# Redesigning a minibinder against NuoE

The target was bacterial NADH-quinone oxidoreductase subunit NuoE.

Target sequence: MTCACEIQDIMEKVLANHTAAQKDNLIPILQETQEALGYLPPEAMEKIASFLGISPGVVLGVATFYAQFKRVPSGKMKVTVCRGTACHVRGGARILKEVERRLSIKPGETTEDMEYSLETVACIGACALAPNITINNDVHGQMTTKKVGEIFSDRTRESD

Starting binder: SLSDLYVIYSESAEFKDPKGEKRALLNIYLKDKDGNYYLASILFLYDDGKWEVIGAKEEKLPQ

Structure prediction before any mutation:
């Protein structure tokens, strides 16, 4: 999770790029903020509101309506566990449970160090390799709880 | 059945969507009888000289 002082520094840089047409720049500013922070924390949305001279509720409402905007952090590594029928029959539920246990998060959440986000999908498109997960764009087939442990053994350690 | 909700305040703003087209947001701040606060947001598109509702969302606000 990005700290408040880091959010302030990043927001100063983002907002410095927008000196004219302030209200018309709401969505560009939200997009740049999300690109820089990975999501739209309440502190960033409050700074955008203050910069544009509009209520924080207006910023929140806009961010809520447009699906591209994320109000919860995304991790550096996106872990997707397949819940499709082939993966489910071959023990995909055990794989999901082990990933949740190893990362200490549920689907839809991000680890505290922002290293991993977890989600589930109905099909990864690699059912012959079931059970599957992906990490970003890399498919990992024939998953076992042992392989989960190997992949995520020390990923929560500092840096990198 | 409808909830007992009280309108506290409303506000609106015009903005541009990602394609540069005119939009308006109407925010309605609400309180229920139990003291919970909500933000109801209504999104409008401007087309052919008229504002048309294209979405509505509700968010419970922290206490």
């Amino acid at each position: 999770m990005t700290c408040a002082c880091e959010i302030q520094d990043i927001m100063e840089k983002v907002l410095a790029n927008h000196t004219a047409a302030q209200k018309d720049n709401l969505i560009p500013i939200l997009q740049e903020t999300q690109e820089a922070l990975g999501y739209l924390p309440p502190e960033a949305m409050e700074k955008i509101a203050s910069f544009l001279g509009i209520s924080p509720g207006v910023v929140l409402g806009v961010a809520t309506f447009y699906a591209q905007f994320k109000r919860v952090p995304s991790g550096k590594m996106k872990v997707t566990v397949c819940r499709g029928t082939a993966c489910h029959v071959r023990g995909g539920a055990r794989i999901l449970k082990e990933v949740e246990r190893r990362l200490s998060i549920k689907p839809g959440e991000t680890t505290e160090d922002m290293e991993y986000s977890l989600e589930t999908v109905a099909c990864i498109g690699a059912c012959a390799l079931a059970p599957n997960i992906t990490i970003n764009n890399d498919v990992h087939g024939q998953m076992t709880t042992k392989k989960v442990g190997e992949i995520f053994s020390d990923r929560t350690r500092e840096s990198d | 059945s409808l909830s007992d909700l009280y309108v506290i305040y409303s506000e609106s703003a015009e903005f541009k969507d990602p394609k540069g087209e005119k939009r308006a947001l109407l925010n309605i701040y609400l309180k229920d009888k139990d003291g919970n606060y909500y933000l109801a947001s209504i999104l409008f598109l401007y087309d052919d000289g008229k504002w048309e509702v294209i979405g509505a969302k509700e968010e419970k606000l922290p206490q």

All structures and binding effects here are computed estimates that would need confirming by experiment.

## 1. Leu25→Tyr

Binder Leu25, on the second strand, rested against the target's helical Val58, Gly61 and Phe65. In two words, the prediction for tyrosine was much worse. The variant had no reliable binding pose, perhaps because a large, polar-tipped ring could not fit where leucine had.

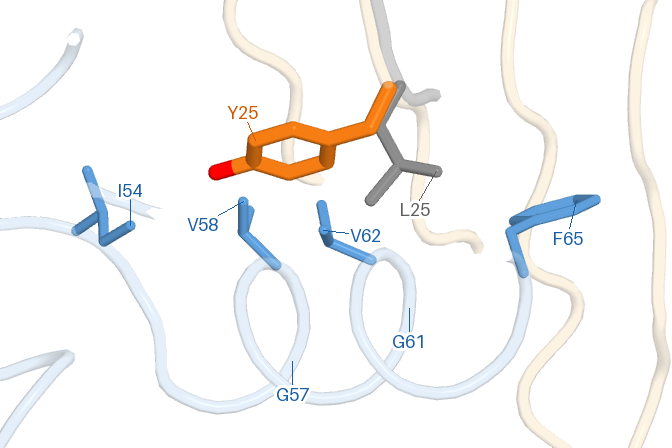
Leu25→Tyr overlaid on the earlier pose near target Val58, Gly61 and Phe65, with the old side chain gray, the new one orange and target residues blue. These views use one predicted model apiece and draw its polar contacts as dashes; some don't hold up in repeat predictions, and the text doesn't count them.

## 2. Glu59→Ile

Binder Glu59, on the fourth strand, formed a salt bridge with target Arg71. With isoleucine, predicted binding was stronger, and this variant became the running best.

Ile59 packed against target Leu60, while binder Leu25 and Ser41 lost contact with target Phe65. Covering a hydrophobic side chain may have been worth more than the salt bridge, since water competes for exposed charges.

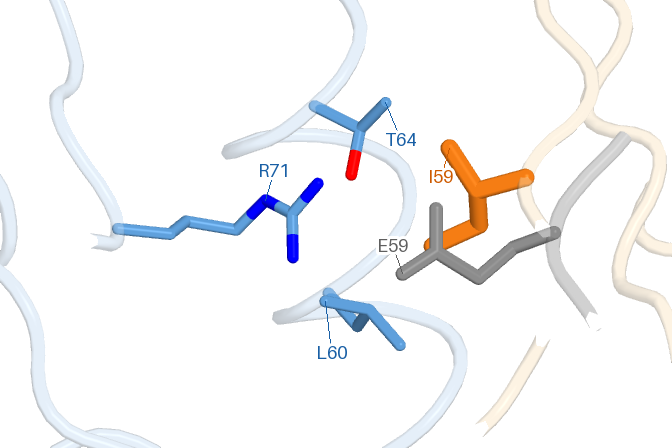
Glu59→Ile with target Leu60, Thr64 and Arg71.

## 3. Asp17→Gly/Tyr29→Val/Ser41→Arg

Binder Asp17 grazed target Ile27 and Tyr66, Tyr29 grazed Ser55 and Gly57, and Ser41 just reached Gly61. This variant's modelled binding was far weaker than that of the running best.

Arg41 lay across target Leu60, Gly61 and Phe65, and binder Leu39 and Ile59 both lost Leu60. The long, charged arginine may have displaced them, though the other substitutions could share the blame.

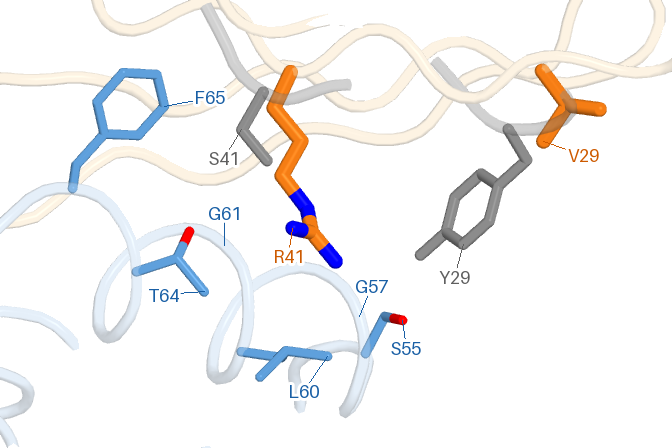
Ser41→Arg and Tyr29→Val with target Gly57, Leu60, Gly61 and Phe65.

## 4. Asn27→Gln/Lys57→Ser/Leu61→Tyr

Binder Asn27 hydrogen-bonded to the backbone of target Gly57, Lys57 lay against Thr64 and Phe65, and Leu61 brushed Leu60. With these substitutions, predicted affinity fell steeply.

Gln27 kept the hydrogen bond, but Ser57 hardly reached target Phe65 and Tyr61 made no lasting contact. Binder Leu39 and Ile59 again lost target Leu60. Thinner hydrophobic packing was a plausible cause, though no single substitution could be blamed.

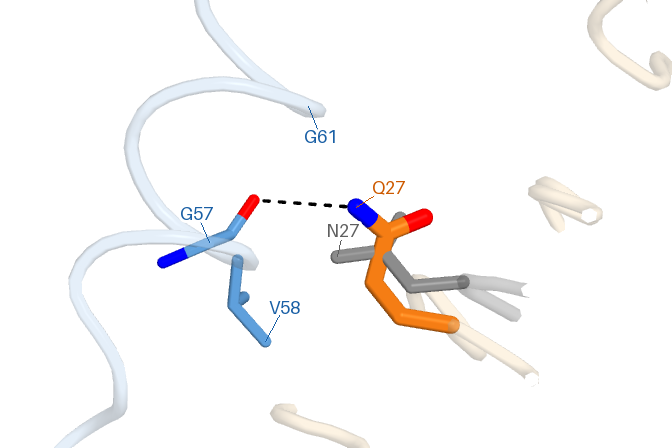
Asn27→Gln with target Gly57, Val58 and Gly61.

## 5. Glu11→Met/Ala13→Leu/Glu14→Gln

On the binder's first strand, Glu11 hydrogen-bonded to target Ser55, Ala13 sat against Val58, and Glu14 skimmed Lys23. The computed verdict was far worse, with no dependable pose. Methionine could not replace the hydrogen bond and leucine may have crowded target Val58, but these effects were not separated.

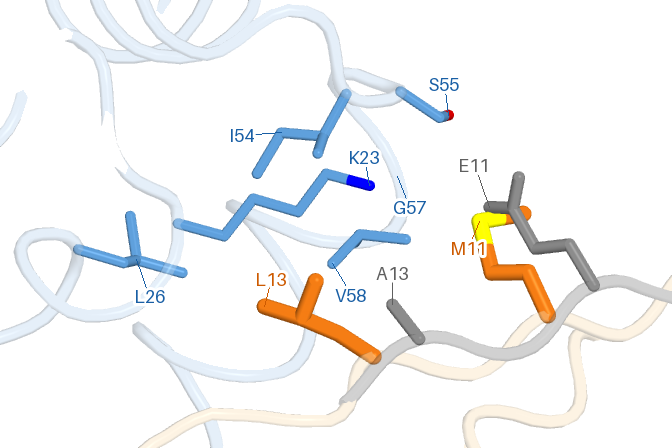
Glu11→Met and Ala13→Leu with target Ser55 and Val58.

## 6. Lys16→Leu/Leu25→His/Leu39→Ile

Binder Lys16 formed a salt bridge with target Asp24, Leu25 touched Val58 and Gly61, and Leu39 touched Leu60. Predicted binding was much weaker than in the running best, and no convincing pose emerged. As in variant 1, a polar ring at position 25 may have fitted poorly, although the lost charge or the branching of Ile39 could also have mattered.

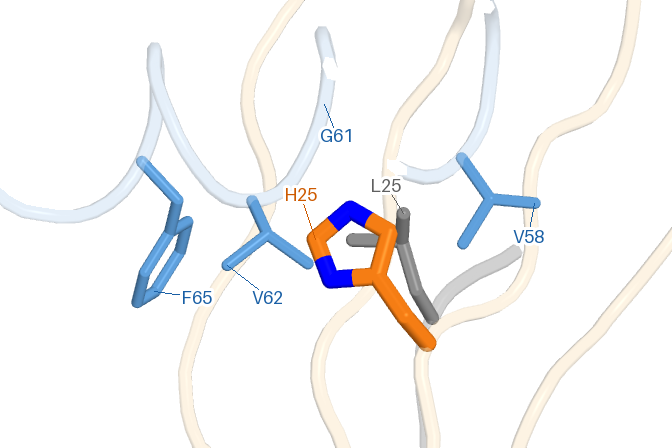
Leu25→His with target Val58, Gly61, Val62 and Phe65.

## 7. Arg23→Gln

Binder Arg23, on the second strand, lightly touched Tyr66 in a target loop. The glutamine variant's modelled binding was weaker than that of the running best.

Gln23 gained a hydrogen bond to target Tyr66, but binder Phe15 stopped packing on that ring. The new bond seemingly did not repay the lost aromatic contact.

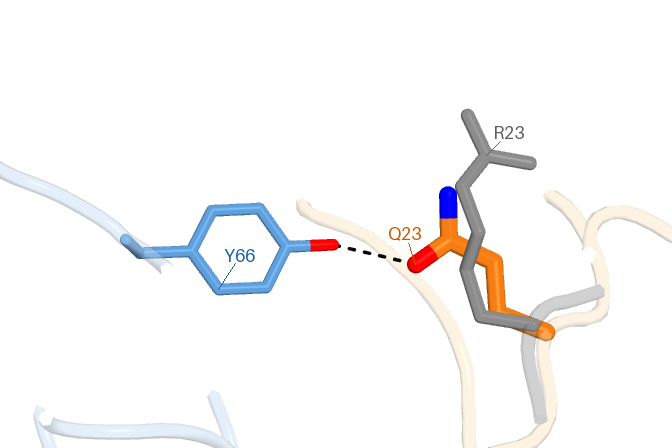
Arg23→Gln with target Tyr66.

## 8. Lys57→Tyr

Binder Lys57, on the fourth strand, lay along target Thr64 and Phe65. With tyrosine there, predicted affinity slipped.

Tyr57 kept both contacts, hydrogen-bonded to the backbone of target Gly61 and reached His140. Binder Arg23 and Ala56 also gained bonds to target Glu150 and Gly141. These gains did not explain the decline, though such distant partners suggested that the binder had shifted.

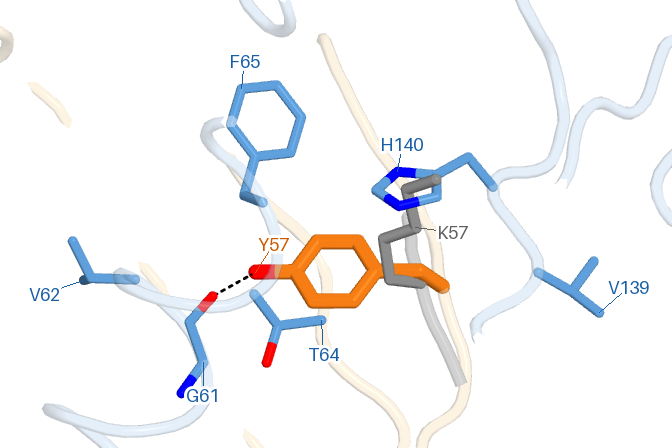
Lys57→Tyr, with the old binder overlaid on the new pose, near target Gly61, Thr64, Phe65 and His140.

## 9. Ser41→Thr

Binder Ser41, on the third strand, only grazed target Gly61. In a word, the prediction for threonine was better, and it became part of the running best.

Thr41 settled against target Gly61, which binder Leu25 no longer touched. Glycine leaves a shallow hollow on a helix, and one extra methyl group probably filled it without the bulk of arginine. Threonine also suits β-strands.

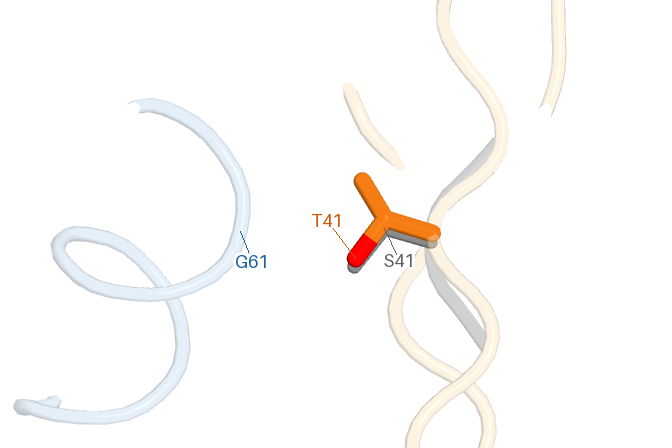
Ser41→Thr with target Gly61.

## 10. Lys16→Arg

Binder Lys16 packed against target Asp24 and paired with its charge. With arginine, predicted binding was about as strong as in the running best, which stayed unchanged. Arg16 kept both interactions, suggesting that either positive side chain could serve.

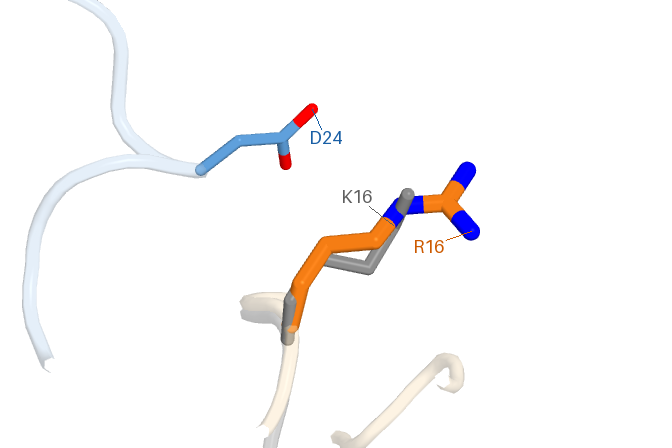
Lys16→Arg with target Asp24.

## 11. Asp47→Lys

Binder Asp47, on the third strand, had no lasting target contact. The variant's computed binding was on par with that of the running best. Lys47 made no contact either, so the reversed charge was probably too distant to matter.

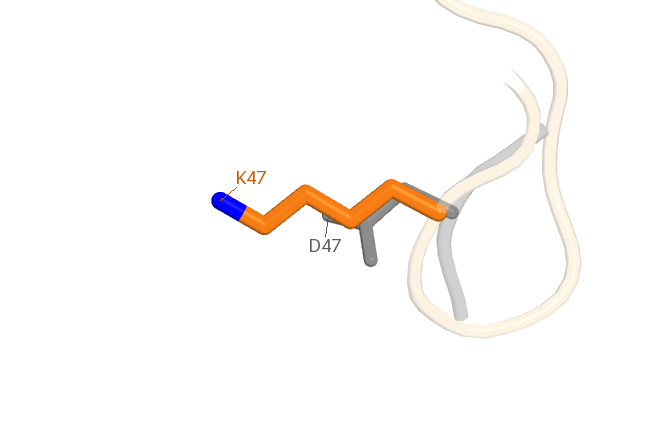
Asp47→Lys, with no target residue near enough to show.

## 12. Glu21→Arg/Arg23→Ala/Ala40→Leu

Binder Glu21 and Ala40 had no steady target contact, while Arg23 brushed target Tyr66. Predicted affinity climbed, and all three substitutions were carried forward.

None of the new side chains held onto the target, and binder Lys57 lost target Thr64, so the contacts did not explain the gain. Alanine may have left more room around target Tyr66 than arginine or glutamine, or the binder's fold may have benefited. No substitution could be credited alone.

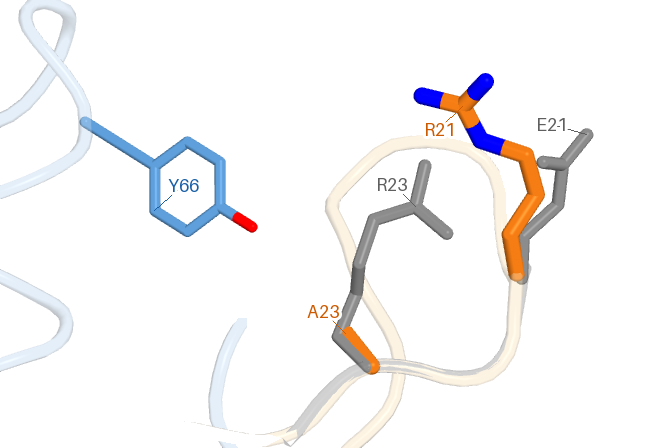
Arg23→Ala and Glu21→Arg with target Tyr66.

## 13. Ala24→Leu

Binder Ala24, on the second strand, did not engage the target. The prediction for leucine was, in a word, neutral, and it was not kept. Leu24 presumably faced away, since it too made no contact. Binder Leu25 gained target Gly61 and Val62, and Lys57 regained Thr64, without evident benefit.

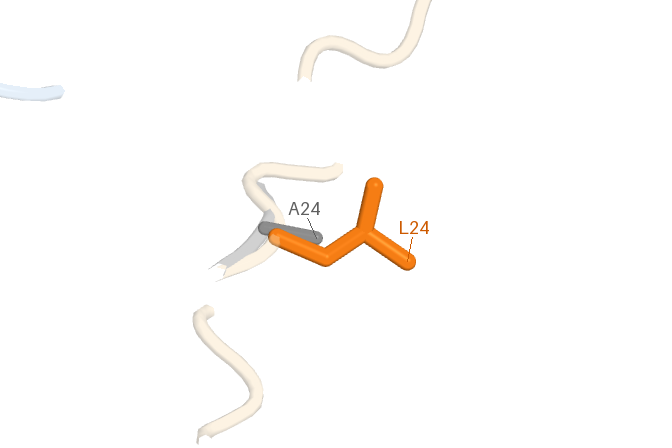
Ala24→Leu, with no target residue close enough to draw.

## 14. Tyr46→Glu

Binder Tyr46, on the third strand, lay outside the interface. With glutamate, modelled binding roughly matched that of the running best. Glu46 also stayed clear of the target, which likely explained the tolerance.

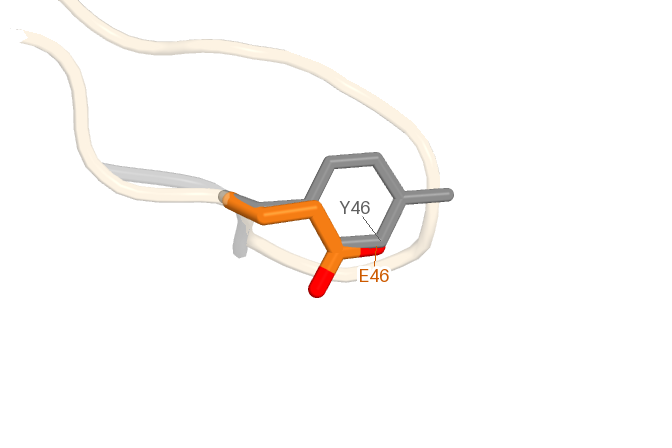
Tyr46→Glu, with no target residue in range.

## 15. Phe15→Tyr/Tyr29→Leu/Gly55→Asp

Binder Phe15 nestled against target Ile27, Val62 and Tyr66, while Tyr29 skimmed Gly57 and Gly55 skimmed Phe65. This variant's predicted binding was far weaker than that of the running best.

Tyr15 hydrogen-bonded to target Tyr66 but lost Ile27, Asp55 pressed against Phe65, and Leu29 made no steady contact. Binder Thr41 also lost target Gly61. Polar groups on hydrophobic surfaces may have been costly, though replacing Tyr29, as in variant 3, could have contributed.

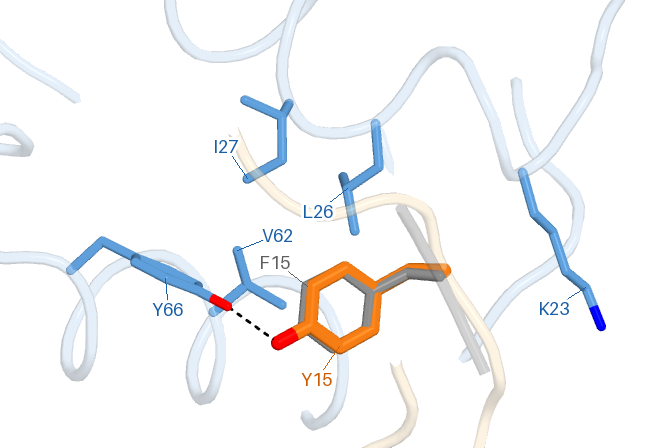
Phe15→Tyr with target Ile27, Val62 and Tyr66.

## 16. Tyr9→Phe

Binder Tyr9, on the first strand, had no persistent target contact. With phenylalanine, predicted affinity was essentially preserved, and the running best stood. Phe9 made no contact either, so the hydroxyl appeared dispensable.

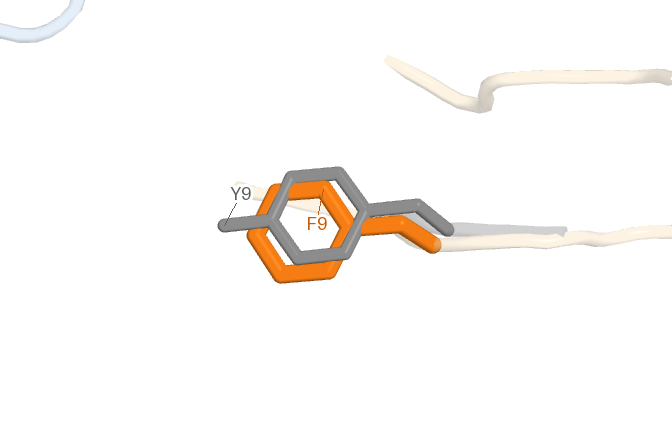
Tyr9→Phe, with no target residue nearby.

## 17. Ser10→Thr

Binder Ser10, also on the first strand, stayed off the target. The computed verdict on threonine was neutral. Unlike at position 41, the added methyl group apparently had no target surface to meet.

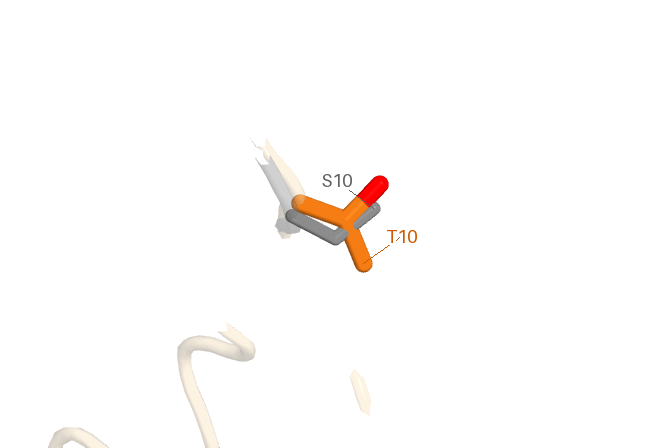
Ser10→Thr, with no target residue close enough to show.

## 18. Ala56→Met

Binder Ala56, on the fourth strand, just touched target Phe65. With methionine, predicted binding was about as strong as in the running best, so alanine stayed. Met56 still only grazed the ring, suggesting that its length went unused, although binder Lys57 regained target Thr64.

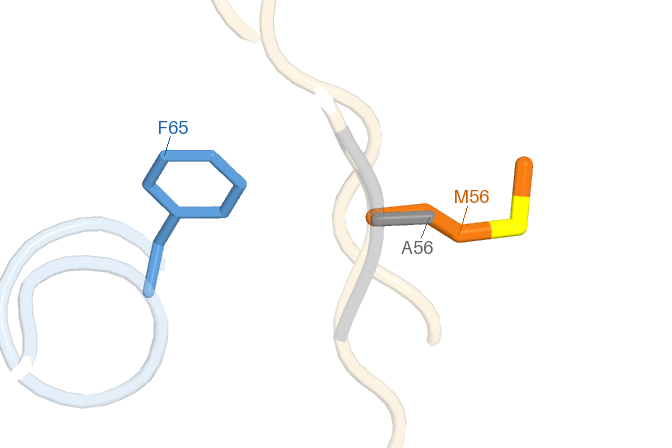
Ala56→Met with target Phe65.

## 19. Asn27→Ile

Binder Asn27, on the second strand, hydrogen-bonded to the backbone of target Gly57. The isoleucine variant's modelled binding was weaker than that of the running best.

The new side chain packed against target Gly57 and Val58, and binder Leu25 replaced Thr41 against Gly61. The added packing probably could not make up for the lost hydrogen bond and the displaced threonine.

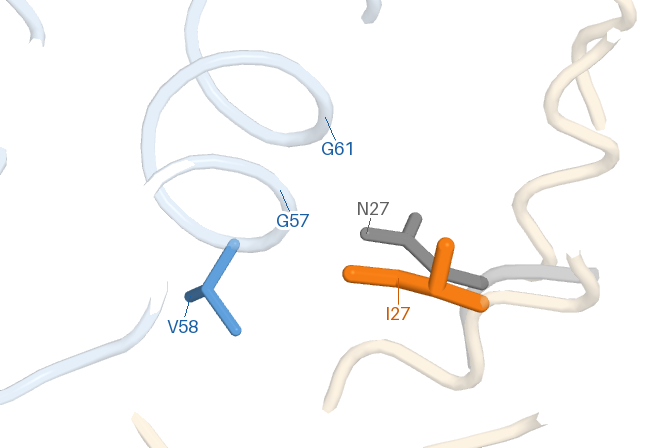
Asn27→Ile with target Gly57, Val58 and Gly61.

## The final design

The overall best was variant 12, carrying Glu21→Arg/Arg23→Ala/Ala40→Leu/Ser41→Thr/Glu59→Ile. It had a confidently modelled interface and was predicted to bind far better than the starting design.

Final binder: SLSDLYVIYSESAEFKDPKGRKAALLNIYLKDKDGNYYLLTILFLYDDGKWEVIGAKEIKLPQ

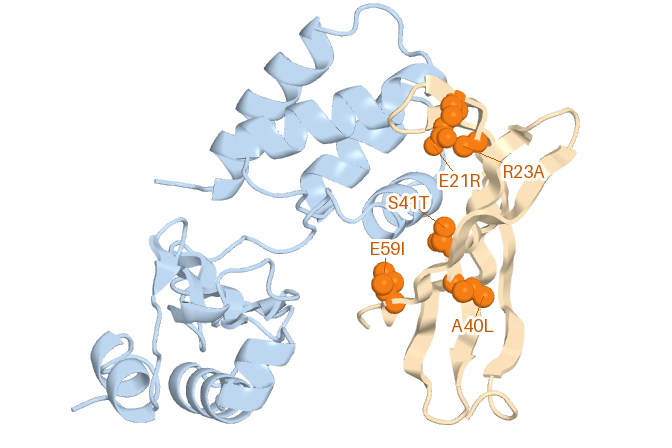
The final complex, with the target pale blue, the binder pale orange and the side chains that differ from the start as orange spheres.

## What this target wants from a binder

The predictions favored a binder sheet laying snug, mostly hydrophobic side chains over the target's helical surface from Gly57 to Phe65. Binder Ala13 and Leu25 covered target Val58, Leu39 and Ile59 covered Leu60, and the small Thr41 fitted against Gly61. Binder Leu43, Ile54 and Lys57 met target Phe65, while Phe15 and Pro18 packed on Ile27 and Tyr66.

The favored design also kept a few polar partners: binder Glu11 for target Ser55, Asn27 for the Gly57 backbone, and a positive residue at 16 beside Asp24. Single substitutions at binder positions 9, 10, 24, 46, 47 and 56 made little predicted difference.

The predictions disfavored tyrosine at binder positions 25 and 57, glutamine at 23 and isoleucine at 27. Arginine at 41 and polar additions at 15 and 55 were also suspect, though tested only in combinations. Above all, they favored preserving the packing on target Leu60, Gly61 and Tyr66, since variants that gained hydrogen bonds while losing those contacts fared worse.